# Mutations in a minibinder against a Pseudonocardiaceae Roadblock/LAMTOR2 domain-containing protein

Target sequence, possibly one domain of the full protein: MLDYDALSTELRKLRDNVAGVTDTIIAAVDGIPIIADSAETIDPAKISALAAADLGIARQAAEVIGLGTLNQTVVFSSRGYMAVYAIGRMALMVVLGDKGLNVGRLLHESRPVIERISSILTS

Starting binder, 66 residues: MKKITSITMLINEDNEVYFVVTIDGVLHIFKIETDDDDDDYDDFDELLKKLLKRIKEEFGDYEIVL

Backbone model:
């Protein structure tokens, strides 16, 4: 049984602790959203699908080039960021941020969050 | 002047940091080393500074056009 309240709490904590985070989504690696803490204008299904494709292509390219197994991508854009985190082999977390995103803080704060989410998903 | 049109940071299982950067339409991959006592990403600004310094050294002056 999946503990959606615990997952939601972790997503909300990340938003509260990292300036510039606008949306967070946990999804299966096939792009199906599990839970989202996102604005009403965000379509979690579309974002989850795009994030899964992004991580999947990046992992395939990394294997071919010899960069090892990727756990994270961060795409830089003129108006914001999209970070995608692998959570084990079967899930991912997407973090969207605006131009004010503190990327360093995100990278630091996300490590324990990913570990807790992984534990929640496997319990 | 070179144009940088995309930047993606990739981090692997060993916490090694790579940047994939498009410069004048060509993809380049840069491995950026972290400092000795700090495998922590709190120094993100330093990683980005190292990337841009290396791009300046290898390609000259650039403009970021994301």
């Amino acid at each position: 049984m999946l503990d959606y309240d615990a997952l939601s709490t972790e997503l909300r904590k990340l938003r509260d602790n990292v300036a510039g985070v606008t949306d967070t989504i946990i999804a299966a690696v096939d792009g199906i959203p599990i839970i989202a803490d996102s604005a009403e204008t965000i379509d979690p299904a579309k974002i989850s699908a795009l994030a899964a494709a992004d991580l999947g292509i990046a992992r395939q390219a990394a294997e071919v080039i010899g960069l090892g197994t990727l756990n994270q991508t961060v795409v830089f854009s003129s108006r914001g960021y999209m970070a995608v985190y692998a959570i084990g082999r079967m899930a991912l977390m997407v973090v969207l941020g605006d131009k004010g995103l503190n990327v360093g803080r995100l990278l630091h704060e996300s490590r324990p969050v990913i570990e807790r989410i992984s534990s929640i998903l496997t319990s | 002047m070179k144009k940088i049109t995309s930047i993606t940071m990739l981090i692997n299982e060993d916490n090694e940091v790579y940047f994939v950067v498009t410069i004048d339409g060509v993809l380049h991959i840069f491995k950026i080393e972290t400092d000795d006592d700090d495998d922590d990403y709190d120094d993100f600004d330093e990683l980005l500074k190292k990337l841009l310094k290396r791009i300046k050294e290898e390609f000259g002056d650039y403009e970021i056009v994301l």

The target site centers on a strand running from Asn71 to Ser77. On one side lie the loop carrying Leu67, Thr69 and Leu70 and the helical residues Ala58 and Ile65. On the other is a helix bearing Val103, Gly104, Arg105, Leu107, His108 and Arg111. The binder's first strand pairs with the target strand through backbone hydrogen bonds, while the binder's helix lies against the target's Phe76 and the Val103 helix.

Every structure and outcome described here is a computational prediction, not a measurement. Each round mutates the working design, the best so far, and is compared with it.

## Round 1: L10Q

L10Q, in the binder's first strand, is predicted to impair binding. Gln10 touches the same target residues as Leu10, Leu70 and Thr73, but sets a polar amide against them without gaining a hydrogen bond. This partly greasy surface probably suits a hydrocarbon side chain better. Leu10 stays.

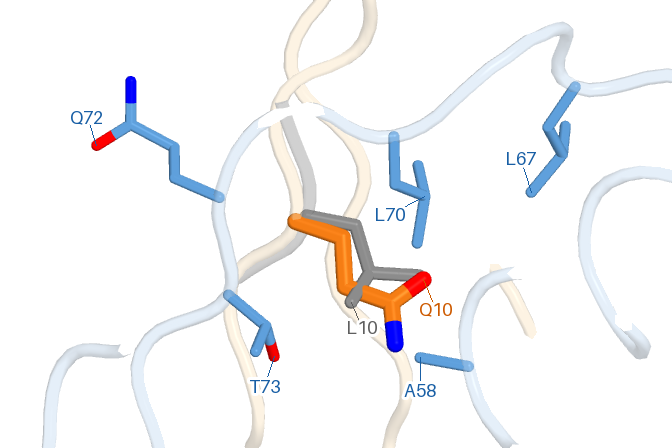
L10Q near target Ala58, Leu67, Leu70, Gln72 and Thr73, with the old side chain gray, the new one orange and the target's residues blue. The close-ups each come from a single predicted structure, whose polar contacts are dashed; only those that persist from model to model count as bonds in the text.

## Round 2: V65N

With V65N the binder comes out ahead in the prediction. Neither valine nor asparagine makes a lasting target contact from this loop near the binder's C terminus, and binder Ile29 loosens its contact with target Ile65. The contacts do not explain the gain, though a polar residue may suit the loop better. V65N enters the working design.

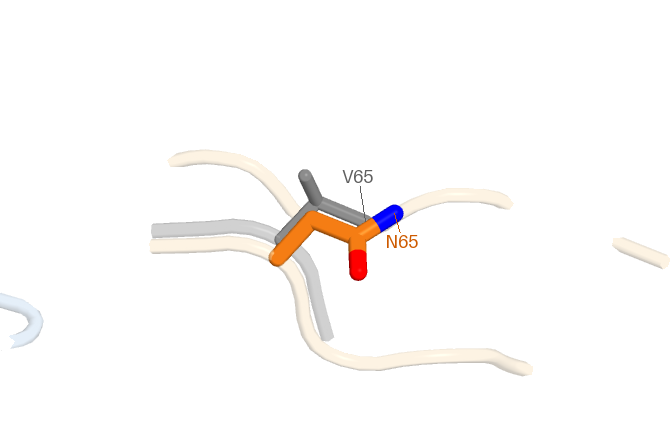
V65N, with no target residue near enough to be drawn.

## Round 3: I11L/F19W/F44P

I11L/F19W/F44P ranks far lower. In the binder, Leu11 keeps the backbone bonds to target Asn71 and Gln72, and Trp19, in the second strand, presses more firmly on target Phe76 than Phe19 does. The conspicuous loss is in the binder's helix, where Phe44 covers target Phe76, Val103, Gly104 and Leu107 but Pro44 only grazes Val103. Proline also tends to disrupt helices, making it a likely but unproven cause. All three mutations are discarded.

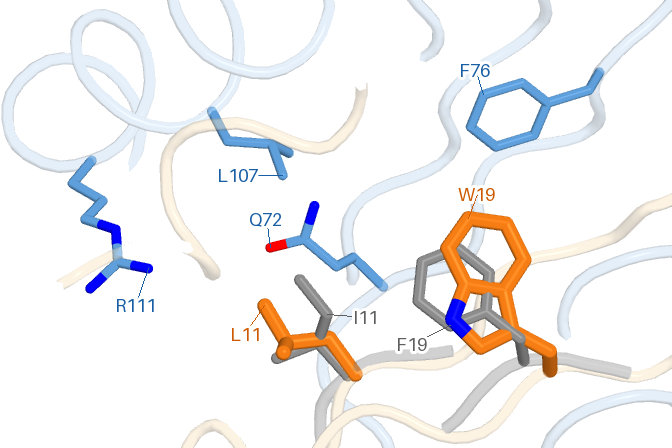
I11L and F19W with target Gln72, Phe76, Leu107 and Arg111.

## Round 4: L10E/N12I

L10E/N12I is expected to be a much weaker binder. Glu10 gains a hydrogen bond to target Thr73 but places a charge beside Leu70. Ile12 spreads along the target loop from Leu67 to Leu70, yet lacks the hydrogen bond that binder Asn12 makes to the backbone of Leu67. Either the misplaced charge or the missing bond could outweigh the added contacts. Neither mutation is kept.

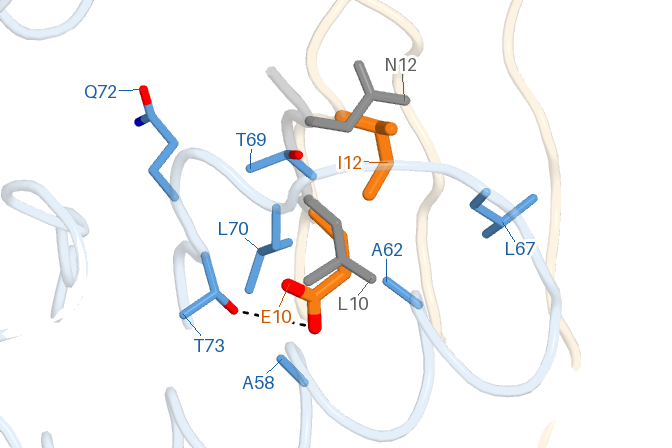
N12I and L10E with target Ala58, Ala62, Leu67, Thr69, Leu70, Gln72 and Thr73.

## Round 5: I11N/Y18H

The prediction puts I11N/Y18H far behind. Before the change, binder Ile11 pairs with target Asn71 and Gln72, and binder Tyr18, in the second strand, rests against target Leu67. The mutant cannot be placed reliably on the target, so its contacts are unknown. Asparagine is more polar than isoleucine and less suited to a strand, which may matter, but the two effects cannot be separated. The working design is unchanged.

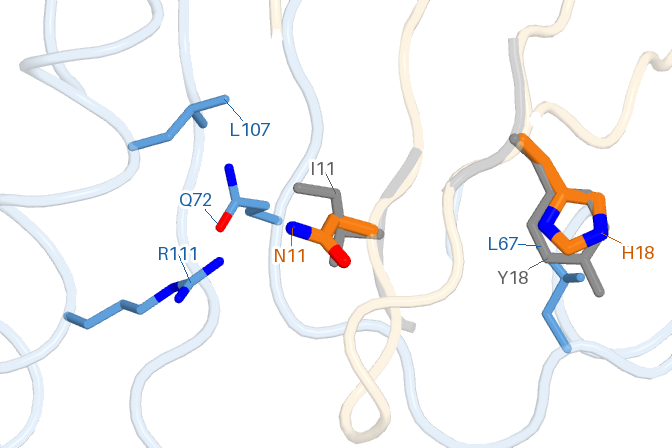
I11N and Y18H with target Leu67, Gln72, Leu107 and Arg111.

## Round 6: I7W/N12W/D42Y

I7W/N12W/D42Y is predicted to impair binding severely. Binder Ile7 normally pairs with and leans against target Phe76, Asn12 bonds to the target's Leu67 backbone, and Asp42 has no persistent contact in the working design. The mutant yields no trustworthy bound arrangement. Bulky tryptophans at both ends of the pairing strand may obstruct it, although no single mutation can be blamed. The set is rejected.

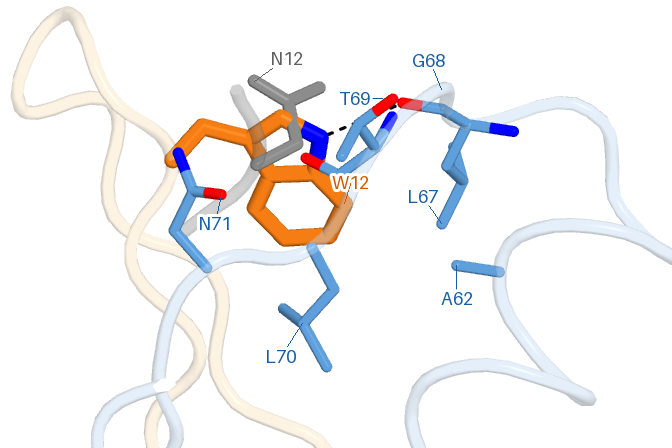
N12W with target Ala62, Leu67, Gly68, Thr69, Leu70 and Asn71.

## Round 7: I7H/N15R/L66Q

I7H/N15R/L66Q also ranks much lower. Binder Asn15 makes no regular contact, but Ile7 and the terminal Leu66 both touch target Phe76, and Leu66 also reaches Ser77 and Ser78. Making both more polar plausibly weakens the hydrophobic cover over Phe76. The predicted placement is too uncertain to confirm this, and none of the mutations is retained.

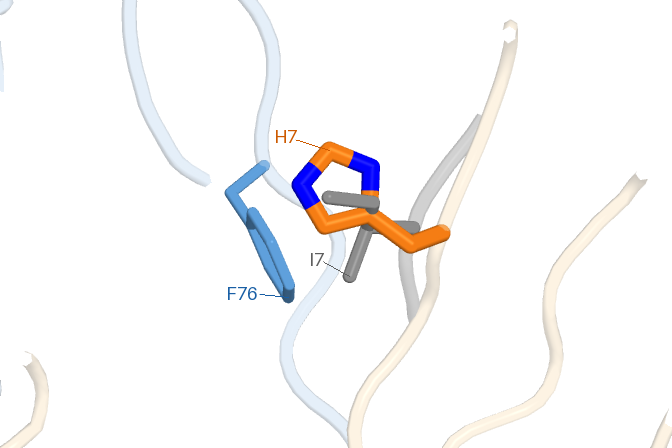
I7H beside target Phe76.

## Round 8: N12S

N12S comes out behind in the prediction. Ser12 only brushes target Leu67, Thr69, Leu70 and Asn71, losing the hydrogen bond to the Leu67 backbone and the firm contact with Leu70. Added contacts from binder Ile11 to target Leu107 and binder Ile29 to target Ile65 do not compensate. Serine can donate a hydrogen bond but is probably too short to make this one, so Asn12 remains.

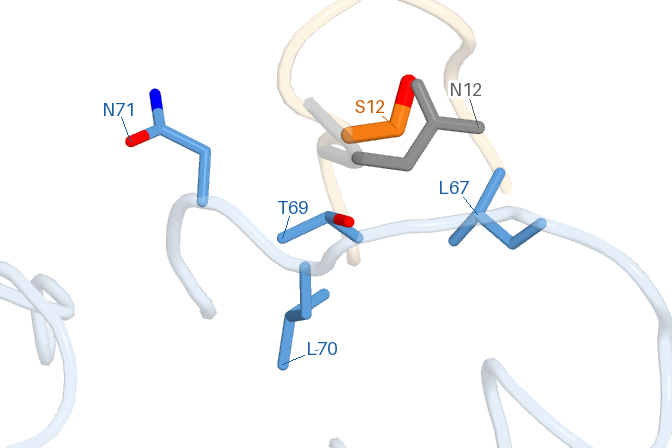
N12S with target Leu67, Thr69, Leu70 and Asn71.

## Round 9: I29L

I29L leaves the ranking essentially unchanged. In the binder's third strand, Ile29 lightly touches target Ile65, whereas Leu29 settles against Leu67. Binder Phe44 meanwhile loses target Gly104 and Leu107. Either aliphatic side chain seems adequate at this hydrophobic edge, and the working design keeps Ile29.

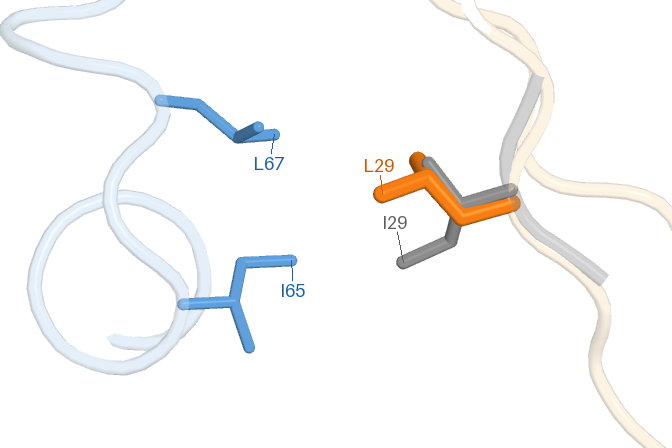
I29L with target Ile65 and Leu67.

## Round 10: I7L/M9S/E13L

A much weaker binder is expected from I7L/M9S/E13L. Leu7 preserves the contacts with target Phe76, and Leu13 keeps the backbone bond to target Thr69 while also touching Asn71. Ser9 still pairs with target Val74 and adds a hydrogen bond with Thr73, but gives up the side-chain contacts of Met9 with Val74 and Leu107. Lost hydrophobic bulk is a reasonable explanation, though the other mutations may contribute. All three are dropped.

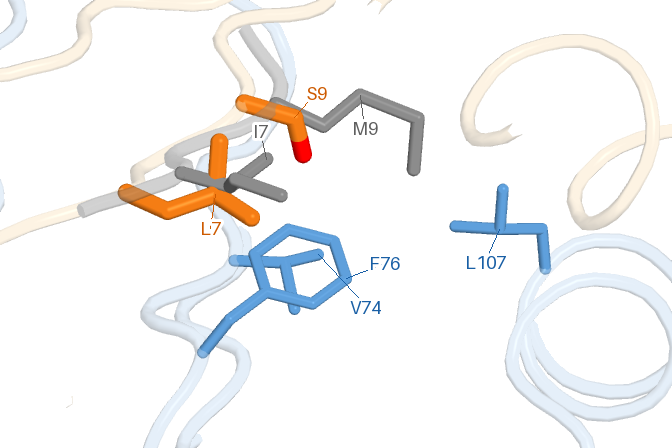
M9S and I7L with target Val74, Phe76 and Leu107.

## Round 11: E58K

E58K is predicted to make no appreciable difference to binding. Neither side chain engages the target from this position in the binder's helix, which probably explains why reversing the charge is tolerated. Binder Phe44 loses its contact with target Leu107 at no evident cost. Glu58 stays.

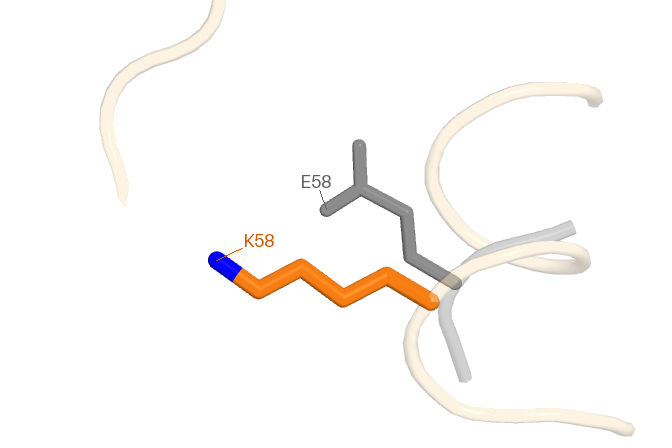
E58K, with no target residue within drawing range.

## Round 12: I7E

On its own, I7E puts the binder far behind in the prediction. Glu7 retains the backbone bond and side-chain contact with target Phe76, but now presents a carboxylate to an aromatic ring. Binder Leu66 also slips from target Ser78, and binder Phe44 from Gly104 and Leu107. Charge at this hydrophobic spot, together with the loss of a strand-favoring branched residue, is the likely cost. Ile7 is retained.

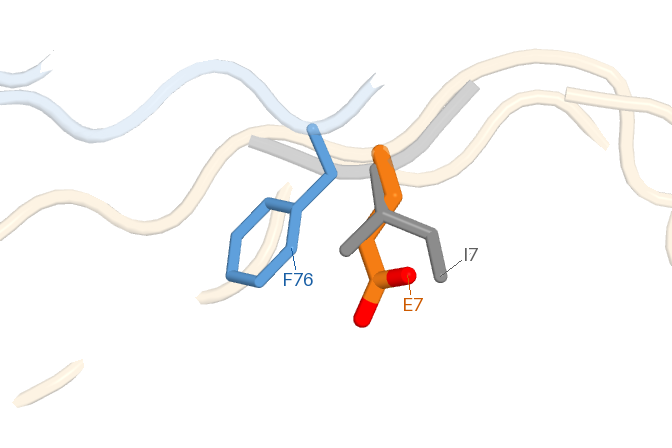
I7E beside target Phe76.

## Round 13: L10V/F44M

L10V/F44M ranks far lower. The shorter Val10 still touches target Leu70 and Thr73. Met44 keeps target Val103 and Gly104 but loses Phe76 and Leu107, suggesting that a flexible chain cannot replace the ring of Phe44. Pro44 also loses Phe76, but neither replacement is tested alone. The pair is discarded.

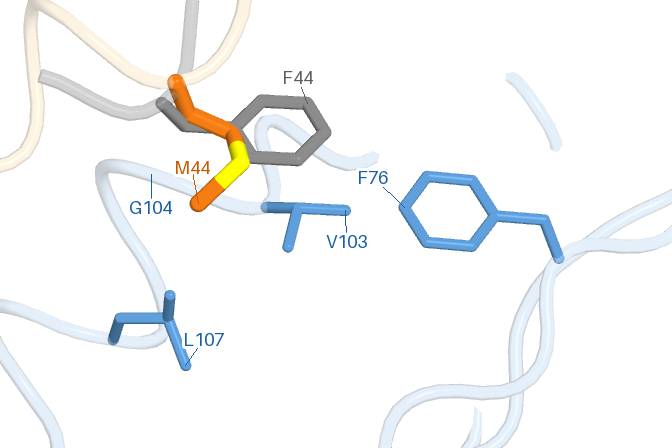
F44M with target Phe76, Val103, Gly104 and Leu107.

## Round 14: L27V/Y41D/L48V

L27V/Y41D/L48V is predicted to improve binding. In the binder's helix, Tyr41 has no consistent contact in the working design, whereas Asp41 forms a salt bridge with target Arg105. Val48, in the same helix, meets target Phe76, which Leu48 does not regularly reach. Position 27, in the third strand, stays clear of the target, and binder Phe44 loses Gly104 and Leu107. The charge pairing and the extra cover on Phe76 could both help, but neither is isolated. All three mutations join the working design.

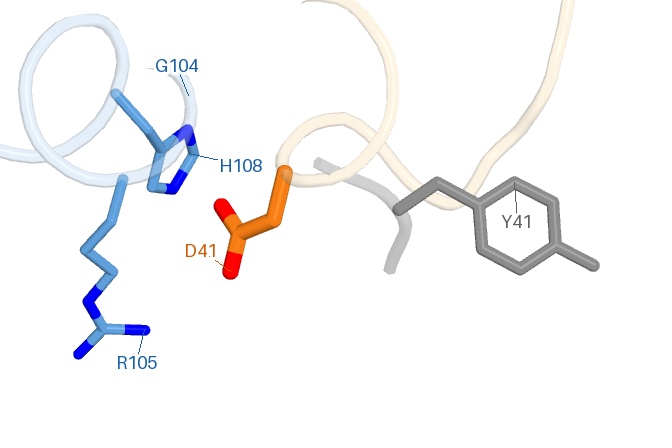
Y41D with target Gly104, Arg105 and His108, the old binder laid onto the new pose.

## Round 15: T8F/I11S

T8F/I11S is expected to be a far weaker binder. Phe8 makes firmer contact with target Val75 than Thr8 does. Ser11 keeps the backbone pairing and adds a hydrogen bond to target Gln72, but loses the nonpolar contacts of Ile11 with Gln72 and Leu107. The salt bridge from binder Asp41 and the Phe76 contact of binder Val48 also disappear. The new hydrogen bond may be a poor exchange for hydrophobic bulk, though Phe8 could share the blame. Neither mutation is carried forward.

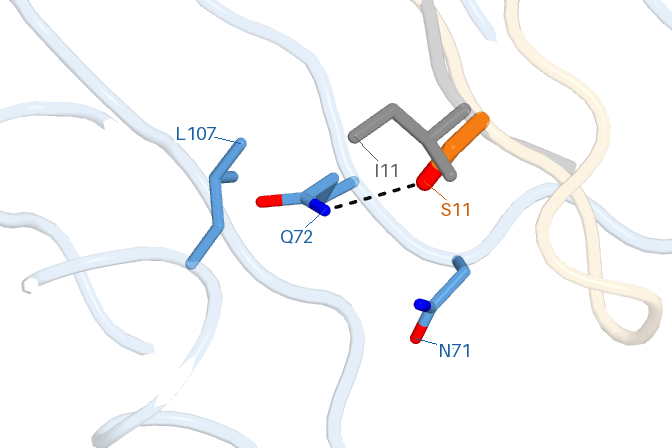
I11S with target Asn71, Gln72 and Leu107.

## Round 16: L10F/E13R/D40T

The ranking falls steeply with L10F/E13R/D40T. Phe10 reaches target Ala58 and Leu67 as well as Leu70 and Thr73, while binder Asn12 loses Leu70. Arg13 keeps the contacts of Glu13 with target Thr69, and Thr40, in a binder loop, gives up a faint contact with target His108. The contacts do not clearly explain so large a drop, although the larger ring may crowd the target loop. The working design stays as it is.

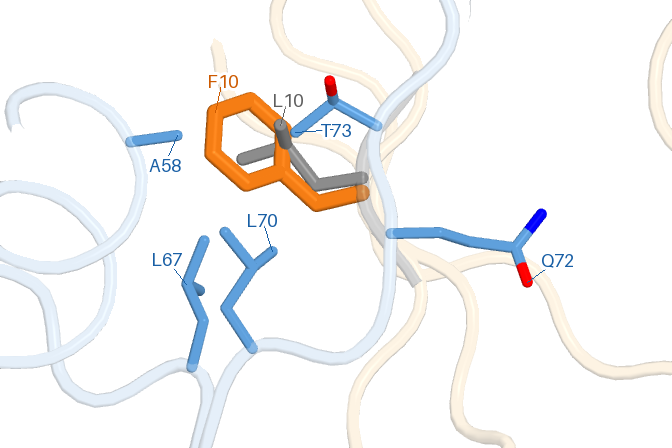
L10F with target Ala58, Leu67, Leu70, Gln72 and Thr73.

## Round 17: I7W/I11V

I7W/I11V comes out far behind in the prediction. It alters the binder isoleucines that meet target Phe76 at one end of the paired strand and Gln72 and Leu107 at the other, and no dependable complex emerges. Valine is the milder change, and Trp7 also appears in the poorly placed mutant of round 6, so suspicion leans toward the tryptophan without settling the matter. Both isoleucines remain.

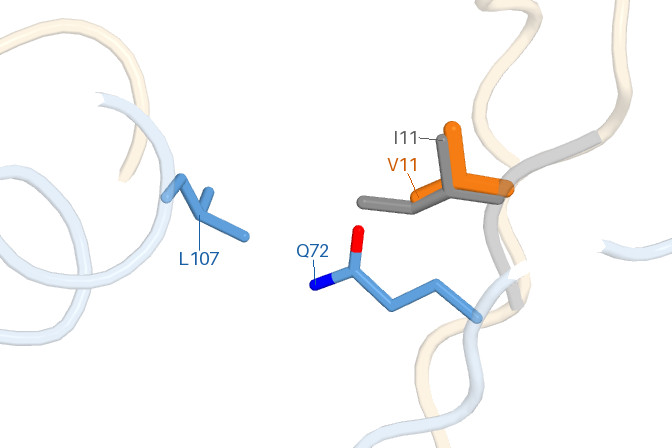
I11V with target Gln72 and Leu107.

## Round 18: Y18A/D41Y

Y18A/D41Y is expected to be a stronger binder. Ala18 still touches target Leu67. Binder Asn12 now rests against Leu67 rather than Leu70, and binder Lys31 gains a hydrogen bond to the backbone of target Ile65, so removing the ring may let this edge settle closer. The restored Tyr41 lies against target Arg105 without a salt bridge, indicating that the charge pair is dispensable here. Binder Met9 loses target Leu107. The gain cannot be assigned to either mutation, and both are kept.

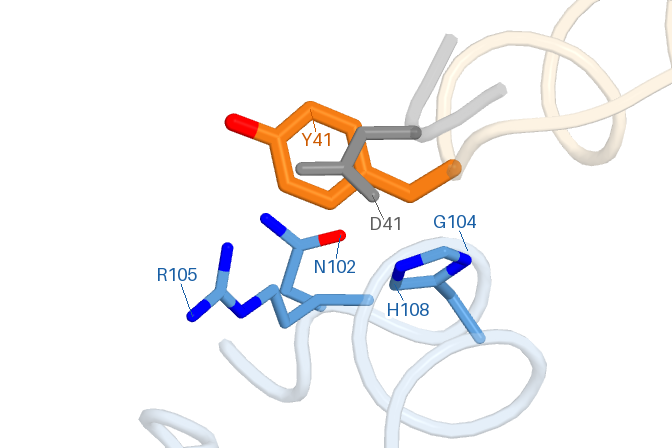
D41Y with target Asn102, Gly104, Arg105 and His108.

## The final design

The round 18 design is the best overall. It ranks far higher than the start and has a confidently predicted interface. It carries Y18A/L27V/L48V/V65N, with position 41 back at its original tyrosine.

Final sequence: MKKITSITMLINEDNEVAFVVTIDGVVHIFKIETDDDDDDYDDFDELVKKLLKRIKEEFGDYEINL

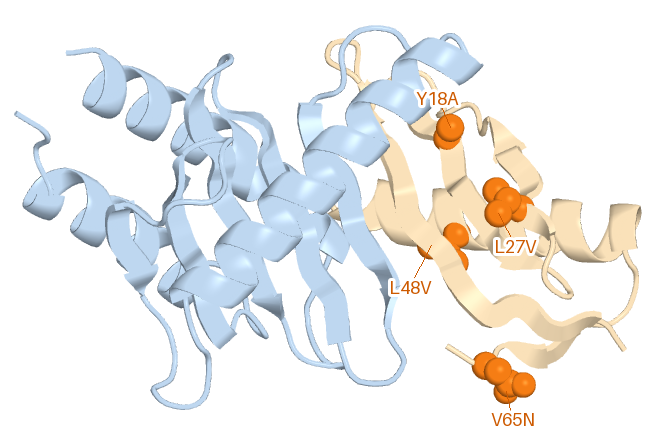
The final complex, with the target pale blue, the binder pale orange and the side chains that differ from the start as orange spheres.

## What this target wants from a binder

The predictions favor a strand whose positions 7, 9, 11 and 13 pair with the target backbone at Phe76, Val74, Gln72/Asn71 and Thr69. Pairing alone is not enough, since several much lower-ranked mutants preserve it. The preferred side chains are hydrophobic and of moderate size at Ile7, Met9, Leu10 and Ile11, with Asn12 supplying an amide that reaches the target's Leu67 backbone. Single mutations support this at positions 7, 10 and 12, while the evidence for 9 and 11 comes from combinations.

The predictions also favor hydrophobic cover over target Phe76, provided by binder Ile7, Phe19, Phe44, Val48 and Leu66. Near target Ile65 and Leu67, they accept alanine at binder position 18 and either isoleucine or leucine at 29, with Lys31 bonding to the target backbone. Opposite target Arg105, both aspartate and tyrosine at position 41 appear in improved designs.

The changes to avoid, on these predictions, are charge at position 7, a polar side chain at 10 and a shortened one at 12. Less certainly, the same goes for large aromatics in the pairing strand, small polar residues at 9 or 11, and removal of the Phe44 ring. Extra contacts or hydrogen bonds do not by themselves predict stronger binding.